Scientist: One target phenylalanine is met by all three helices of our starting minibinder. It belongs to a winged helix-turn-helix transcriptional regulator from Butyrivibrio.

Target: MELSDILFKFDDMLDDFVYKKIWSSLSKQDKEVVLAIKKDETKVSEICKKTGMTFSIFSRYRDRLIKRGIIMSSGHGYVSLLLPRFEIVANTYV

Starting binder: DPTLRDPLKYWVGRIEESIEKYKDDPEIVAKLKELLAALKALLKKVEKQNEETGSDEVVFDAPIIKAVAALQKAKDDLSKVVEAQSQ

Folding the sequences together gives this model.
Amino acid sequence: MELSDILFKFDDMLDDFVYKKIWSSLSKQDKEVVLAIKKDETKVSEICKKTGMTFSIFSRYRDRLIKRGIIMSSGHGYVSLLLPRFEIVANTYV
Amino acid sequence: DPTLRDPLKYWVGRIEESIEKYKDDPEIVAKLKELLAALKALLKKVEKQNEETGSDEVVFDAPIIKAVAALQKAKDDLSKVVEAQSQ
């Protein structure tokens, strides 16, 4: 078996046993926040605009997602995904 | 539902086999060893959680998700080497 085939099957394992389970564990509102975050980093104001959340409401979801390790603060007023591949994987399950 | 522990154990074995198969390719072996280390680190955290809870289910908390991030990076680094050698 070629190494590239092994690595493709490894990705399938991660998608099935890790990423799918993380995604399914998120609330509807947590999922909306995650989907508003681009591959690199995104302004909080842009996320609030896209989701229709006030900054106050967004802060509750942000704090919860940071504590769990789904997102991280990447600068003042910016957030990013801790798992960059998760953007692609999350869009698969929408 | 299958647990995360069993797939991780299976893949530890698969990566160890690949290290032996590619032992004459130092660049590939180096990346496979990095992947193996990240895989074992995640497995250890999963096993610790299973032991503490008495359950085969995994709660994807911050330590587990951080270990997943390191694992994904090690896999991506190896994929880059494999792709470069095929060109």

Colleague: That is the target's Phe10. Every structure and effect on binding here is a model's prediction, and none is measured.

Scientist: The first trial makes the binder replacements F60Y, in a loop, and I65Y, in helix 3. What happens?

Colleague: The prediction is level with the start, which remains the running best. Tyr60 hydrogen-bonds to the target's Phe17 backbone, whereas Phe60 bonded to Arg68's. Tyr65 keeps target Ile22 and Gly69 but loses Arg68, Ile70 and Leu83.

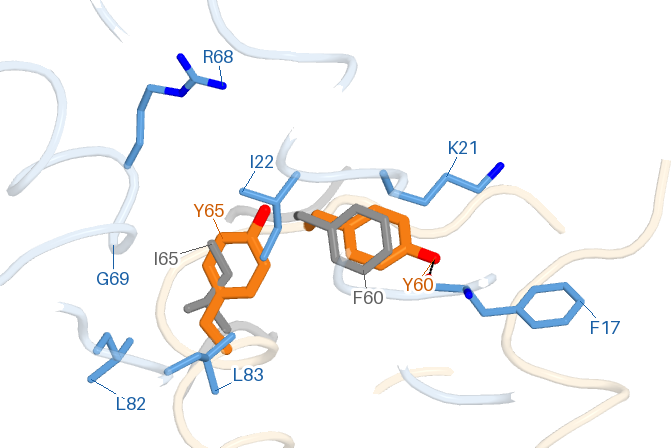
I65Y and F60Y near target Phe17, Ile22 and Gly69, with old side chains gray, new ones orange and target residues blue. The close-ups each come from a single predicted structure, whose polar contacts are dashed; only those that persist from model to model count as bonds in the text.

Scientist: What about K75R and L78F, in helix 3?

Colleague: Predicted affinity holds steady. Arg75, still positive, preserves the salt bridge to target Asp11 but leaves Leu7. The larger Phe78 reaches beyond Leu7 to the target's Leu3 and Ile6, without net benefit.

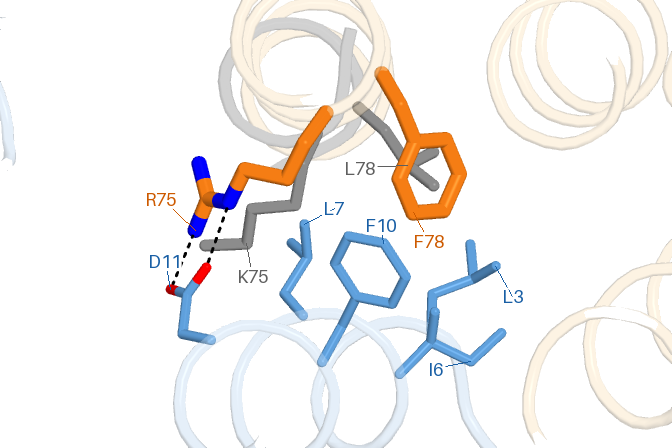
K75R and L78F with target Leu3, Ile6, Leu7, Phe10 and Asp11.

Scientist: And K75R with D61V, in the loop?

Colleague: Again the calculation has no preference. Arg75 keeps the salt bridge, and binder position 61 only grazes target Arg68, whether charged or nonpolar.

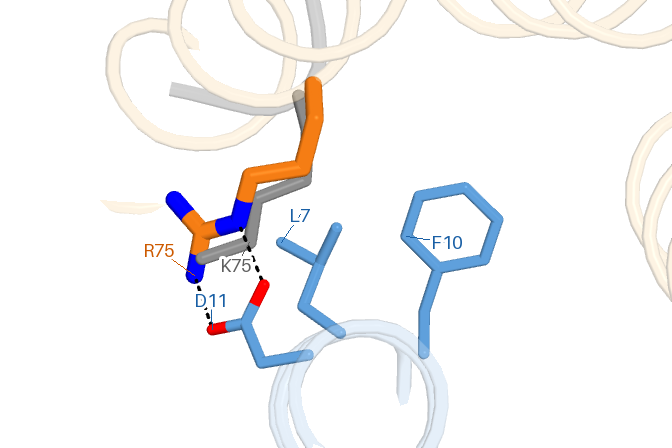
K75R with target Leu7, Phe10 and Asp11.

Scientist: How do L35F in helix 2 and K66Y in helix 3 fare?

Colleague: The modelled interface improves, making this the running best. Leu35 touched target Phe10, and the broader Phe35 adds Leu7. Lys66 merely brushed target Leu82, while Tyr66 rests against it and Gly69. Binder Gln72 also gains a hydrogen bond to target Arg85. The rings plausibly cover more nonpolar surface, though neither can be credited alone.

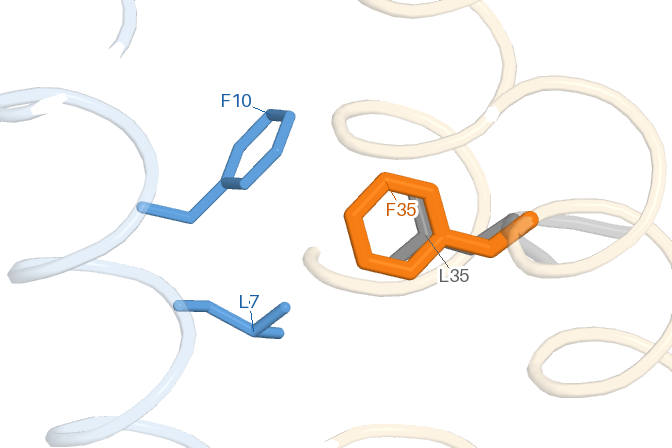
L35F with target Leu7 and Phe10.

Scientist: With those carried forward, what of Q72Y and K75S in helix 3?

Colleague: They come out behind in the prediction. Tyr72 lies against target Leu14 and Pro84 but gives up glutamine's hydrogen bonds to Tyr19 and Arg85. Short, uncharged Ser75 loses Leu7 and the Asp11 salt bridge. Either polar loss could be responsible.

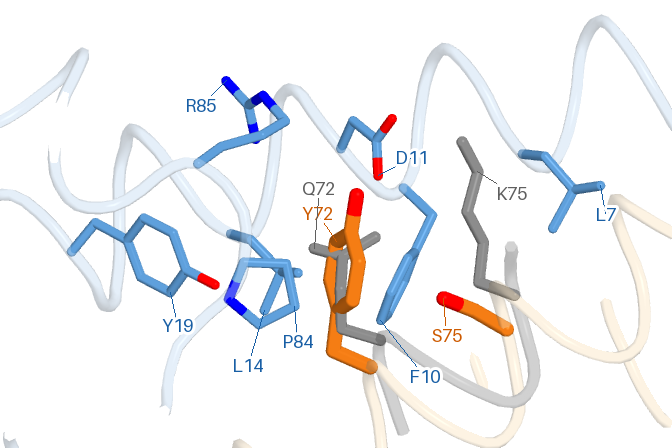
Q72Y and K75S with target Asp11, Leu14, Tyr19, Pro84 and Arg85.

Scientist: Suppose Y66K restores the lysine, alongside S79L in helix 3?

Colleague: That ties with the running best in the calculation. Lys66 largely lets go of target Gly69 and Leu82. Leu79 settles against target Ser4 and Leu7, where serine hardly reached, so a gain may offset a loss.

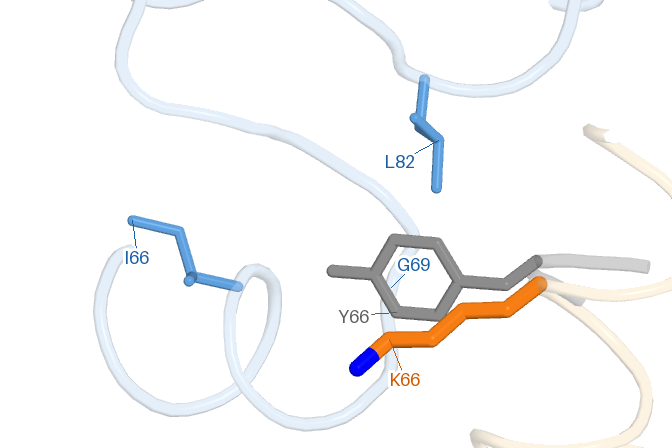
Y66K with target Ile66, Gly69 and Leu82.

Scientist: And Y66K with R14H, in helix 1?

Colleague: Predicted affinity barely moves. Lys66 again loses the ring's contacts, while His14 sits closer against target Ile6 than arginine did. Tyr66 therefore looks dispensable, although both reversals had an accompanying replacement.

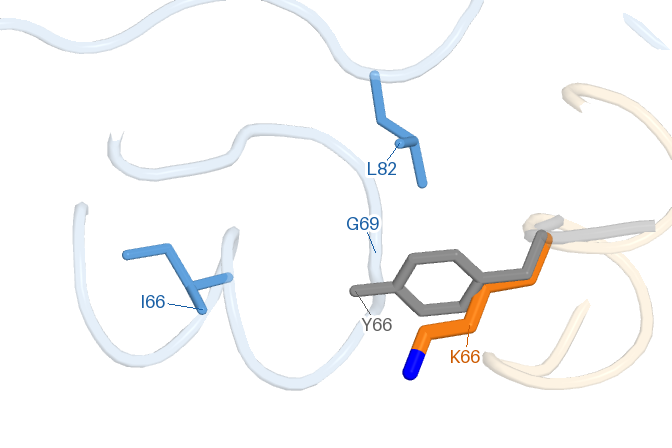
Y66K with target Ile66, Gly69 and Leu82.

Scientist: Does anything change with L71V and L78Q, in helix 3?

Colleague: The modelled interface is about as good. The smaller Val71 still reaches target Phe10, and Gln78, though polar, lies along Leu7 as leucine did. Neither position seems to require leucine.

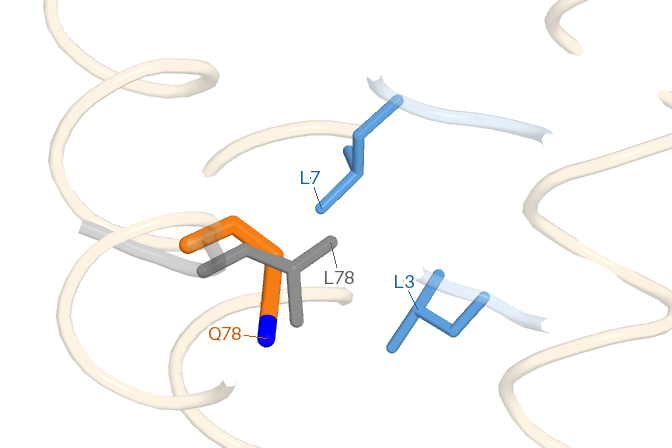
L78Q with target Leu3 and Leu7.

Scientist: What about R14V in helix 1 with A69I in helix 3?

Colleague: The pair draws level in the prediction. Val14 stays peripheral, like the arginine. Ile69 extends alanine's contact with target Leu82 to Leu83, but binder Val68 loses Leu83, so the extra bulk may just redistribute the packing.

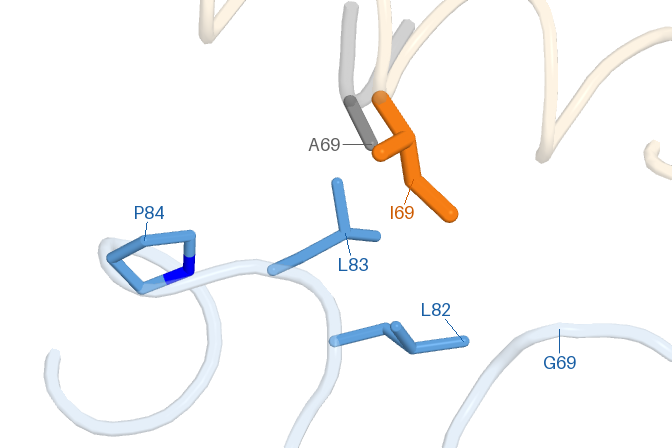
A69I with target Gly69, Leu82, Leu83 and Pro84.

Scientist: How about P7W in helix 1 and L32M in helix 2?

Colleague: The calculation neither favors nor disfavors them. Despite its size, Trp7 meets the same target residues as proline, Met13 and Phe17. Met32 takes over leucine's nonpolar contact with target Leu3.

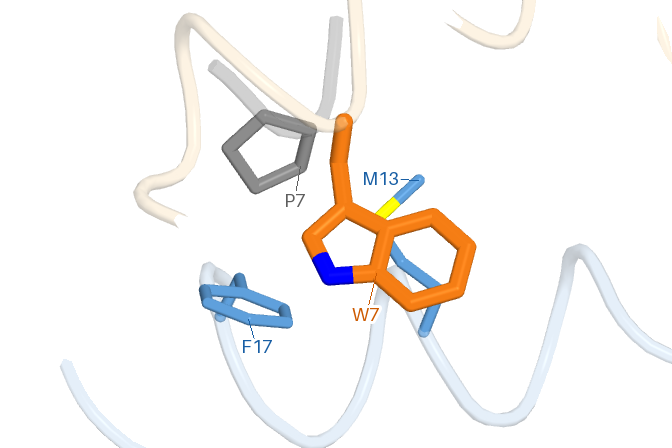
P7W with target Met13 and Phe17.

Scientist: And F35M in helix 2 with F60W in the loop?

Colleague: Predicted affinity is essentially unchanged. Flexible Met35 still spans target Leu7 and Phe10, suggesting that reach matters more than a ring. Trp60 retains phenylalanine's contacts with target Val18, Lys21 and Ile22, and the hydrogen bond to Arg68's backbone.

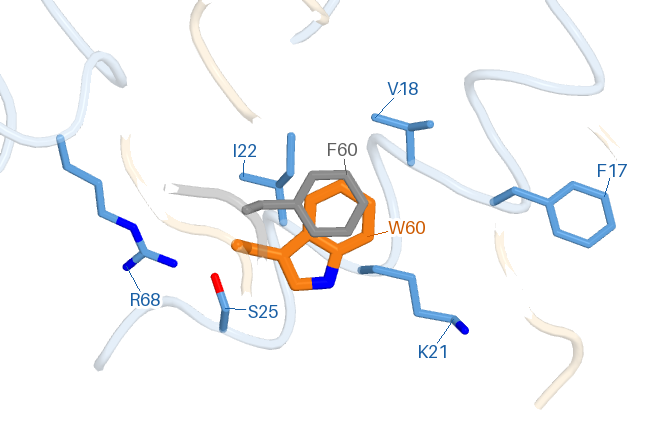
F60W with target Val18, Lys21, Ile22 and Arg68.

Scientist: What do I65V and L78P do in helix 3?

Colleague: The modelled interface deteriorates. The shorter Val65 no longer reaches target Ile22, and Pro78 scarcely meets Leu7. Proline also lacks the backbone NH that a helix needs for hydrogen bonding, so it may distort helix 3. The two effects cannot be separated.

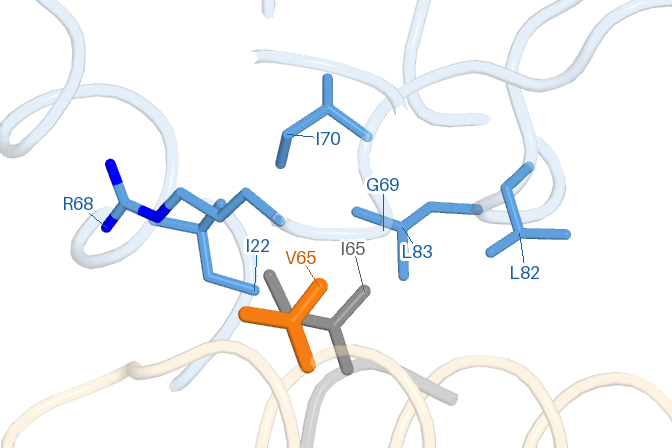
I65V with target Ile22, Gly69 and Leu83.

Scientist: What follows from W11M in helix 1 and F60D in the loop?

Colleague: Predicted affinity decreases. Met11 keeps target Ile6, Phe10 and Met13 but loses tryptophan's contact with Lys9. Asp60 forms a salt bridge with target Arg68, yet abandons Val18, Lys21 and Ile22. The new charge pair apparently cannot make up for losing both aromatics.

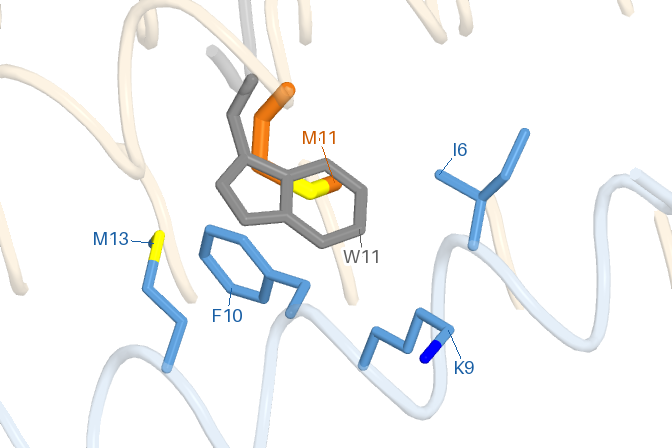
W11M with target Ile6, Lys9, Phe10 and Met13.

Scientist: And P2V, in the N-terminal loop, with I65L in helix 3?

Colleague: They match the running best in the prediction. Val2 stays against target Phe17, though the hydrogen bond to Lys21 goes. Leu65, the same size as isoleucine, keeps target Ile22, Gly69 and Leu83 and adds Ile70.

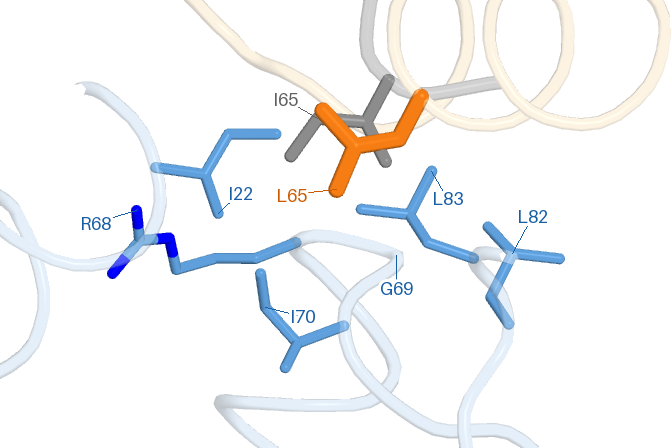
I65L with target Ile22, Gly69, Ile70 and Leu83.

Scientist: How does Y22I in helix 1 do with F60Q in the loop?

Colleague: The calculation sees little difference. Ile22 of the binder touches target Leu3, without tyrosine's hydrogen bond to its backbone. Gln60 retains only the target's Ile22, while binder Val68 picks up target Leu14 and Tyr19. So position 60 can apparently do without a ring, and the earlier setback may reflect aspartate's charge or the loss of Trp11.

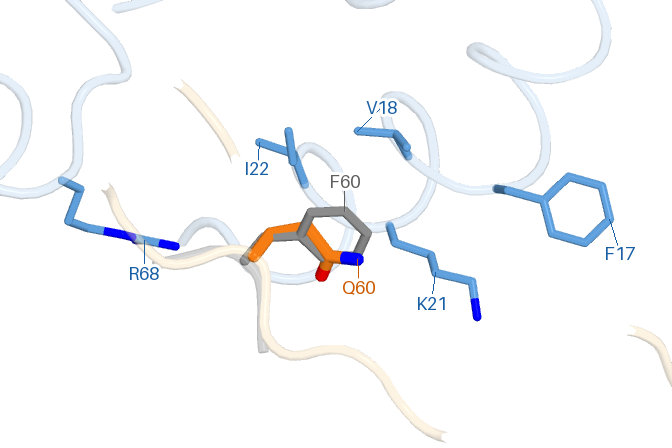
F60Q with target Val18, Lys21, Ile22 and Arg68.

Scientist: What about P7N in helix 1 and K73R in helix 3?

Colleague: This pair comes out ahead in the prediction and becomes the running best. Asn7 meets target Met13 and Phe17, as proline did. Lys73 had no stable contact, whereas Arg73 hydrogen-bonds to the target's Leu82 backbone and lies against Pro84. Arginine's long reach and hydrogen-bond donors suit such a loop, making it the likelier contributor, though no trial isolates it.

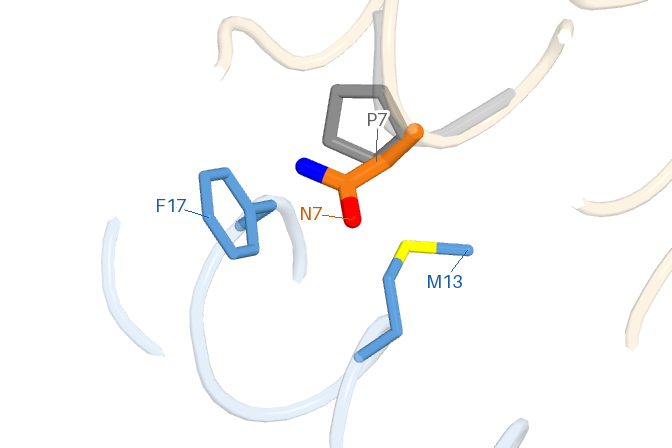
P7N with target Met13 and Phe17.

Scientist: Which design is best overall?

Colleague: That one, carrying P7N, L35F, K66Y and K73R. It scores above the start, and its interface is predicted with confidence.

Final binder: DPTLRDNLKYWVGRIEESIEKYKDDPEIVAKLKEFLAALKALLKKVEKQNEETGSDEVVFDAPIIYAVAALQRAKDDLSKVVEAQSQ

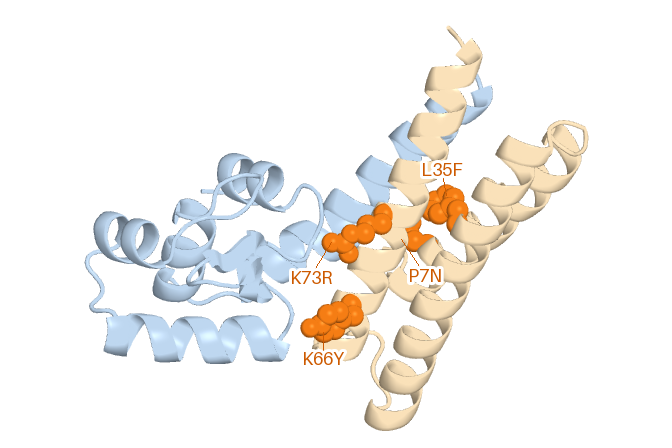
The final complex, with the target pale blue, the binder pale orange and side chains that differ from the start as orange spheres.

Scientist: So what does this target want from a binder?

Colleague: The predictions favor nonpolar cover around its Phe10, supplied by binder Trp11, Leu39, leucine or valine at 71, and phenylalanine or methionine at 35, which also reach target Leu7. Binder position 65 seems to need enough length to meet target Ile22, as isoleucine, leucine and tyrosine have. Position 60 accepts aromatics or glutamine, and Tyr66 appears optional.

Among polar contacts, the calculation favors designs with binder Gln72 bonding to target Tyr19 and Arg85, Arg73 reaching the target's Leu82 backbone, and lysine or arginine at 75 facing target Asp11. The combinations to avoid, each disfavored only as a pair, are Q72Y with K75S, which strips away polar partners, I65V with L78P, which shortens a contact and puts proline in a helix, and W11M with F60D, which trades aromatic cover for less bulk and a charge.